Client: The target is the DUF5678 domain-containing protein from Thermoplasmatales archaeon I-plasma.

Target sequence: MTMQIPLEVLEDFTEYAKNAEYANSIYQELKGHVGYFVAIAEGRILGYSSDKEELTEKFGNIKGVYIDLITPENLIWIL

Starting minibinder: SFLGEYYRRLVELEFYRDVIEALKEAENEDELFEALEEIAERFERKFERILLEEFGFGEVEARYLARSIIEDLVEEVLDVFRKALN

Predicted structure:
Amino acid sequence: MTMQIPLEVLEDFTEYAKNAEYANSIYQELKGHVGYFVAIAEGRILGYSSDKEELTEKFGNIKGVYIDLITPENLIWIL
Amino acid sequence: SFLGEYYRRLVELEFYRDVIEALKEAENEDELFEALEEIAERFERKFERILLEEFGFGEVEARYLARSIIEDLVEEVLDVFRKALN
């Protein structure tokens, strides 16, 4: 039996995408931590670490949490 | 490369919006995964074109990098899906 997609999946992914968009919108604040991972949820920065697993252990249970590597924005012009 | 990762992040949000639309429209998991496959193929071509035209990559390199970027994005989507179900 194929089930309709649970609303929880839509809600969690929507929150994840919203947090990713927030991270992108605040890159000027994040760029001081290039090379670090950041965790973002609920419209705010939860923390930074050079170890992604540390952030996952601390914040991975938060639904929709966005955890990713901070990369150089300005290097786009070096091509 | 930093360029590839930066450009991936710039377009990443557009990809996620299409995935959200698919989540709203799909009636079951089979339809969702079919929609995800179609989204992935479309964005892979979009990224390949951007790498060729905007950043001067060779055709083979652009194709390989675009596929790698999209495969990572799809894996992230699937991880979020699995987490939400558990």
């Amino acid at each position: 039996m194929t089930m309709q997609i649970p609303l929880e999946v839509l809600e969690d992914f929507t929150e994840y995408a919203k947090n990713a968009e927030y991270a992108n919108s605040i890159y000027q604040e994040l760029k001081g931590h290039v090379g670090y991972f950041v965790a973002i949820a609920e419209g705010r920065i939860l923390g930074y670490s050079s170890d992604k697993e540390e952030l996952t252990e601390k914040f991975g249970n938060i639904k929709g949490v966005y955890i990713d590597l901070i990369t150089p924005e300005n290097l786009i012009w070096i091509l | 490369s930093f360029l590839g990762e930066y450009y991936r992040r710039l377009v990443e949000l557009e990809f996620y919006r299409d995935v959200i639309e698919a989540l709203k429209e799909a009636e079951n998991e089979d339809e969702l995964f079919e929609a995800l496959e179609e989204i992935a193929e479309r964005f892979e071509r979009k990224f390949e074109r951007i790498l060729l035209e905007e950043f001067g990559f060779g055709e083979v390199e652009a194709r390989y990098l675009a596929r790698s970027i999209i495969e990572d994005l799809v894996e992230e989507v699937l991880d979020v899906f699995r987490k939400a179900l558990n």

Consultant: Every structure and every change in binding described here is a computed prediction, not a measurement.

Client: What does the binder mutant I20->R + L32->F do?

Consultant: It is predicted to impair binding. In the starting design, I20 in the binder's first helix rests against target F13, and L32 in its second helix against target I5. The mutant has no reliable docking position. A charge or extra bulk may disrupt these hydrophobic contacts, but either replacement could be responsible. The starting design stays as the template.

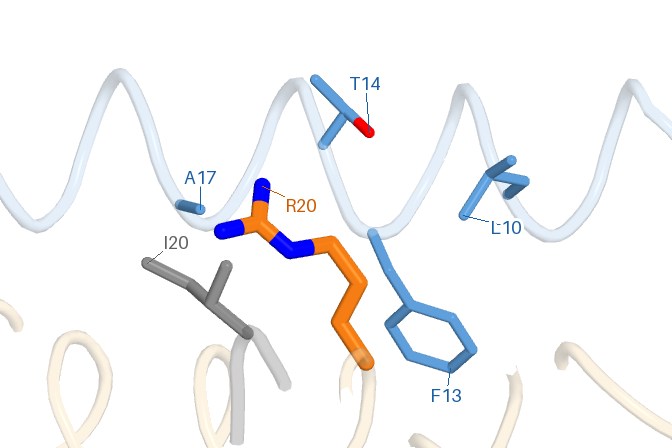
Binder I20->R near target L10, F13, T14 and A17, with the old side chain gray, the new one orange and target residues blue. These views use one predicted model apiece and draw its polar contacts as dashes; the discussion ignores those that don't recur across predictions.

Client: And L3->V + E12->D + E27->R?

Consultant: This ranks worse, so it is dropped. Binder L3 and E12 have no consistent partner on the target, and loop residue E27 only grazes target M3, Q4 and I5. The mutant cannot be placed with confidence, and such faint original contacts don't explain why.

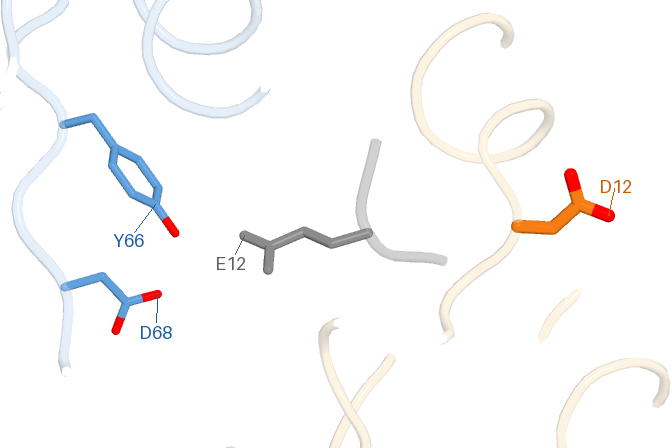
Binder E12->D near target Y66 and D68, with the mutant laid onto the earlier design's pose.

Client: What about Y6->L + V19->G + V80->K?

Consultant: The modelled interface deteriorates, and the template stands. Binder Y6 only brushes target E73, but V19 and V80, from the first and third helices, both lean on target F13, and V80 also meets target Y16. No dependable pose remains. Glycine removes a side chain and lysine brings charge to an aromatic patch, so both are plausible causes.

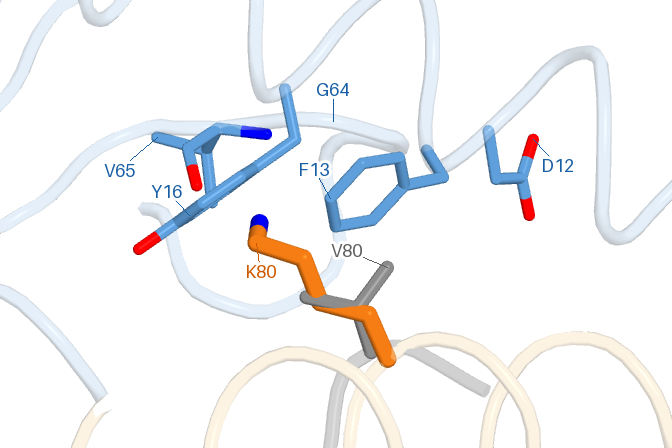
Binder V80->K near target D12, F13 and Y16, with the mutant laid onto the earlier design's pose.

Client: How does V77->A fare on its own?

Consultant: It is predicted to improve binding. In the binder's third helix, alanine keeps the contact valine had with target F13. The pose shifts: binder E12 gains a hydrogen bond to target N24, while binder N28 leaves target T2. The smaller side chain, which also suits a helix better, may let the binder settle more comfortably around the ring. This becomes the template.

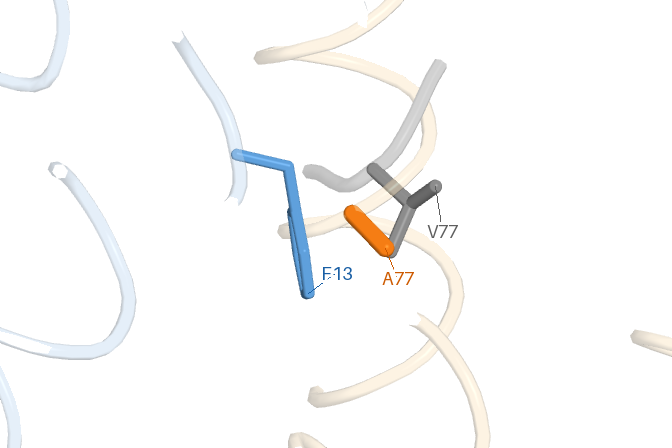
Binder V77->A beside target F13.

Client: What happens with N28->D?

Consultant: The ranking is about the same, and the replacement is not kept. This binder loop residue skims target Q4 and I5 as asparagine, and M3 and I5 as aspartate. Binder F55 picks up a contact with target W77, without evident benefit.

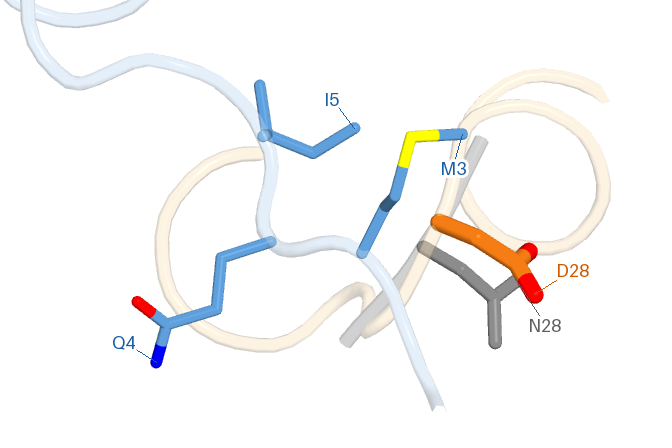
Binder N28->D near target M3, Q4 and I5.

Client: And G4->F + E12->Q + E44->A?

Consultant: The modelled interaction gets stronger. Binder G4 hardly reaches target W77, whereas phenylalanine lies against both L75 and W77. Binder Q12 keeps the glutamate's hydrogen bond to target N24 and adds one to Y66. Position 44, in the second helix, has no regular target contact either way. The hydrophobic cover and the new bond may both help, though their shares can't be separated. All three replacements enter the template.

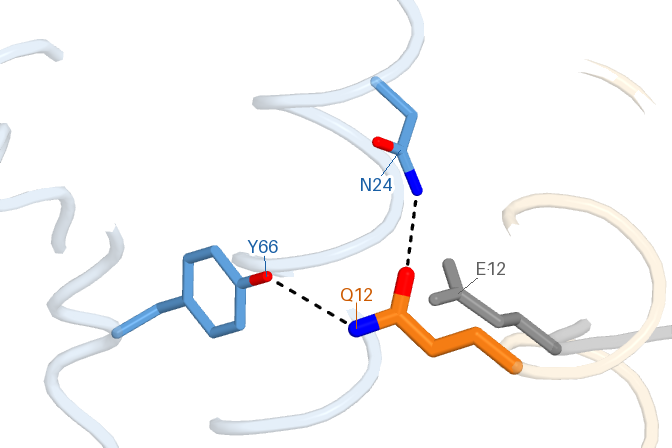
Binder E12->Q with target N24 and Y66.

Client: What does N28->V give?

Consultant: Predicted binding is essentially unchanged. The binder's asparagine just reaches target I5, while valine sits against target T2 and M3. The pose shifts, bringing binder F2 against target E73 and I76, and binder E5 against E73. These extra contacts bring no clear advantage, so N28 stays.

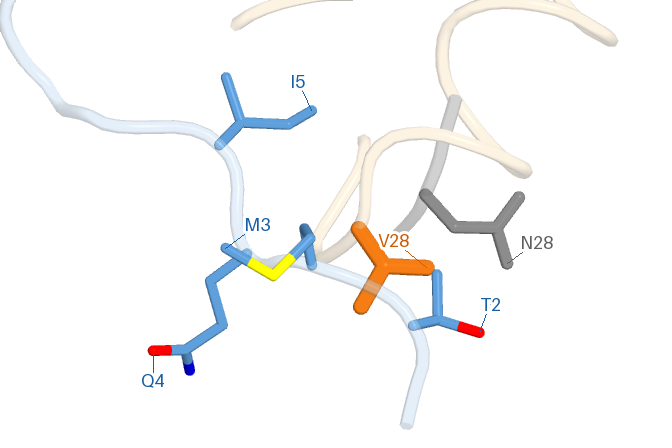
Binder N28->V near target T2, M3, Q4 and I5.

Client: How about V19->A + A77->G?

Consultant: It ranks far worse and is discarded. Both binder residues touch target F13 in the template, and the mutant has no trustworthy pose. Trimming both probably leaves the ring poorly covered, and glycine may also loosen the third helix.

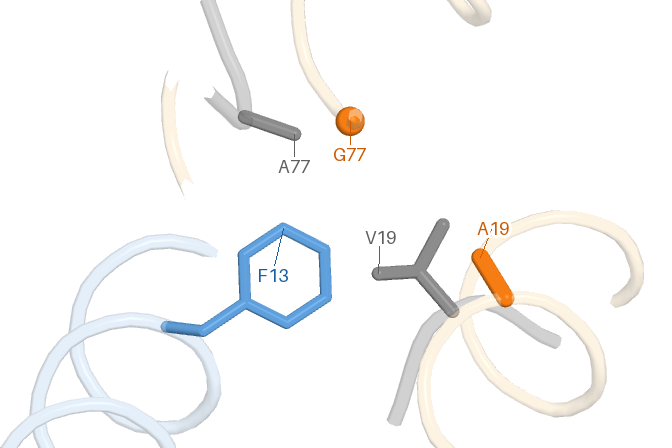
Binder V19->A + A77->G around target F13.

Client: And E27->Y + L65->Y + A77->W?

Consultant: The modelled interface deteriorates sharply, so the template holds. There, binder E27 makes a backbone-to-backbone hydrogen bond with target Q4, L65 lightly touches target W77, and A77 meets target F13. The mutant's placement is uncertain. Tryptophan may be too large for alanine's space, but the tyrosines could contribute too.

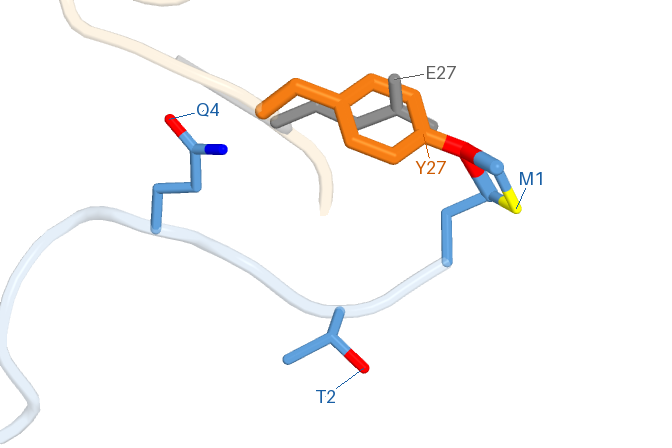
Binder E27->Y near target M1, T2 and Q4.

Client: What does N28->D do in the present template?

Consultant: Again the ranking hardly moves, and it is not adopted. Asparagine and aspartate both make only glancing contact with target I5, which suggests this loop position contributes little.

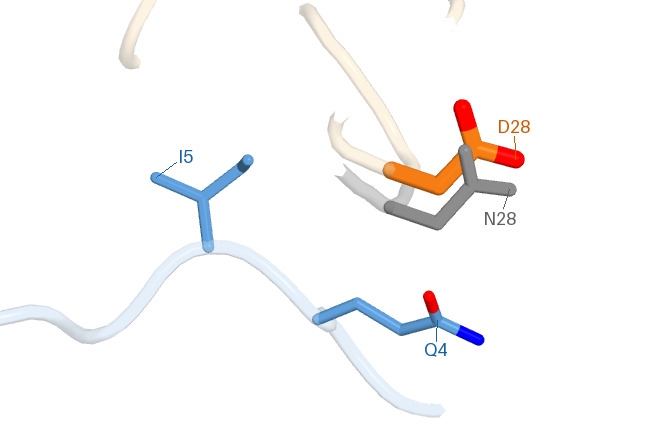
Binder N28->D near target Q4 and I5.

Client: What about A77->R alone?

Consultant: It is predicted to impair binding severely. The binder alanine's contact with target F13 gives way to a complex with no credible pose. Here the loss belongs to one replacement, and a long, charged side chain presumably cannot fit this tight hydrophobic spot. A77 stays.

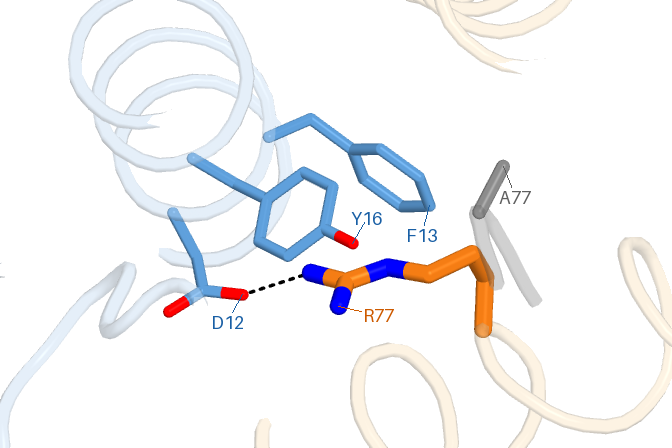
Binder A77->R near target D12, F13 and Y16.

Client: And I20->T + A77->Y + F81->L?

Consultant: The modelled interaction gets much weaker, and none of these is kept. All three original binder residues contact target F13, and F81 also covers target V9. The mutant cannot be docked reliably. Tyrosine may crowd the ring while threonine and leucine offer less hydrophobic surface, but no single replacement can be blamed.

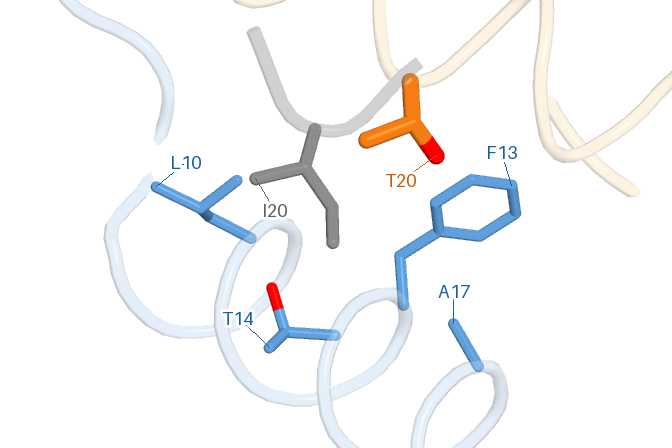
Binder I20->T near target L10, F13, T14 and A17.

Client: What does E27->L change?

Consultant: It ranks about level with the template, which stays. The binder's backbone hydrogen bond to target Q4 disappears, and leucine only brushes target M3 and Q4. That bond seems to be dispensable.

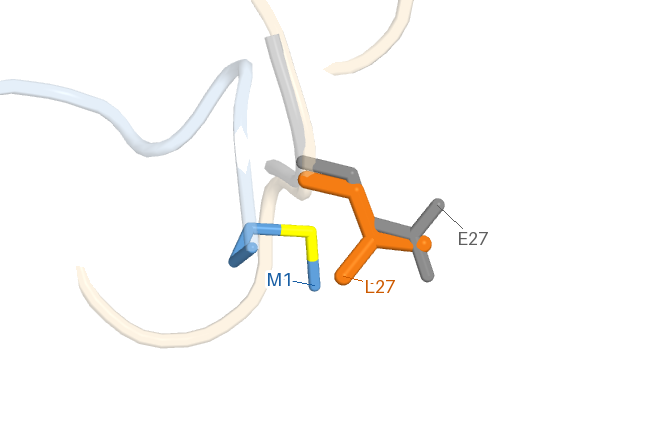
Binder E27->L near target M1.

Client: How does L3->T + E29->L + E76->K fare?

Consultant: The modelled interface improves greatly. Binder E76, in the third helix, hydrogen bonds to target Y16, whereas lysine forms a salt bridge with target D68. In the starting design the glutamate lay close to that same negative charge, so the reversal is an appealing explanation.

It is not isolated, though. Binder T3 now grazes target E73 and N74, where leucine had no steady partner. Binder E5 gains a hydrogen bond to target T71, plus packing and a backbone hydrogen bond with E73. Binder L29 remains marginal, skimming target M3 as well as the I5 that glutamate brushed. All three replacements join the template.

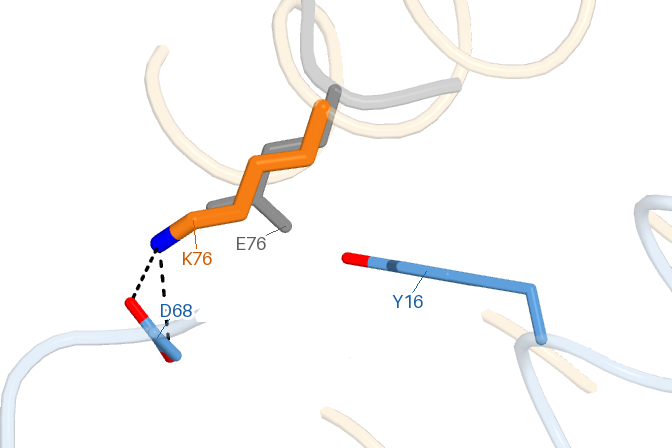
Binder E76->K with target Y16 and D68.

Client: And L13->N + Y16->N?

Consultant: This ranks better. In the binder's first helix, N13 keeps leucine's contact with target E21 and adds a hydrogen bond to target N24. Binder N16 still touches target F13 and A17, but gives up the tyrosine's contact with target A20 and its packing and hydrogen bond with target Y16. Binder R9 gains a hydrogen bond to the backbone of target N24. Small polar side chains may suit this partly polar stretch and let the helix seat better. The pair is carried forward together.

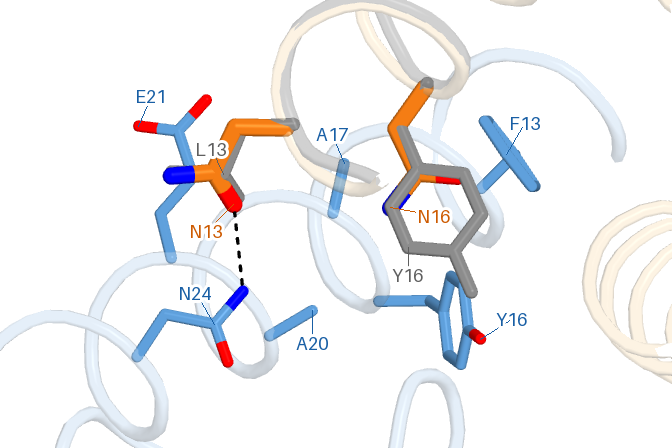
Binder L13->N + Y16->N near target F13, Y16, A17, A20, E21 and N24.

Client: What about V19->I?

Consultant: Predicted binding stays much the same, so valine is retained. Either binder side chain rests against target F13, and the extra carbon apparently fits without adding anything.

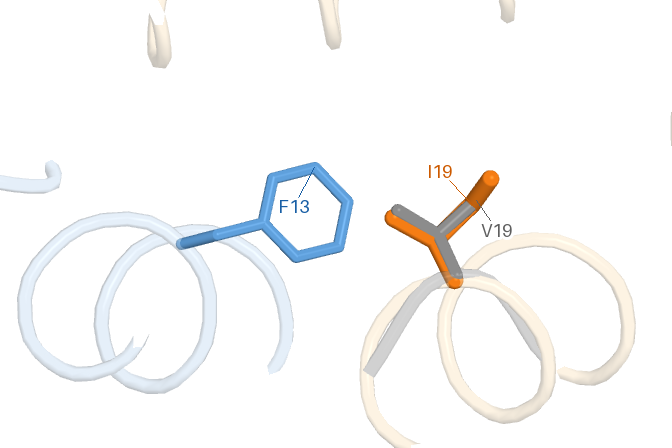
Binder V19->I beside target F13.

Client: Which design is best overall?

Consultant: The template carrying L3->T + G4->F + E12->Q + L13->N + Y16->N + E29->L + E44->A + E76->K + V77->A. It ranks far better than the start, and its interface is predicted with confidence.

Final sequence: SFTFEYYRRLVQNEFNRDVIEALKEAENLDELFEALEEIAERFARKFERILLEEFGFGEVEARYLARSIIEDLVEKALDVFRKALN

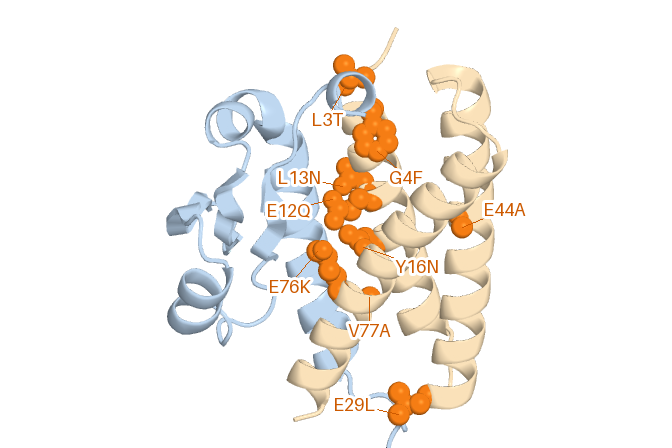
The whole final complex, with the target pale blue, the binder pale orange and side chains that differ from the start as orange spheres.

Client: What does this target want from a binder?

Consultant: The predictions favor a close hydrophobic fit around target F13, supplied by binder V19, I20, L23, A77, V80 and F81, and extending over target V9 and L10 with help from binder A84 and L85. Position 77 does best with alanine, while 19 accepts valine or isoleucine. Binder F4 and L65 cover a separate hydrophobic spot at target L75.

Around that core, they favor matched polar groups: a positive side chain at binder 76 facing target D68, binder R17 paired with target E21, binder R9, Q12 and N13 hydrogen bonding to target N24, and binder E5 engaging target T71 and E73. A small amide at binder 16 also fits. The replacements among these came in groups, so their individual worth is uncertain.

Avoid arginine at binder 77 and, on the less direct evidence of combined mutants, aromatics there, or glycine and charges at the hydrophobic positions around target F13. Single replacements at binder loop positions 27 and 28 make little predicted difference.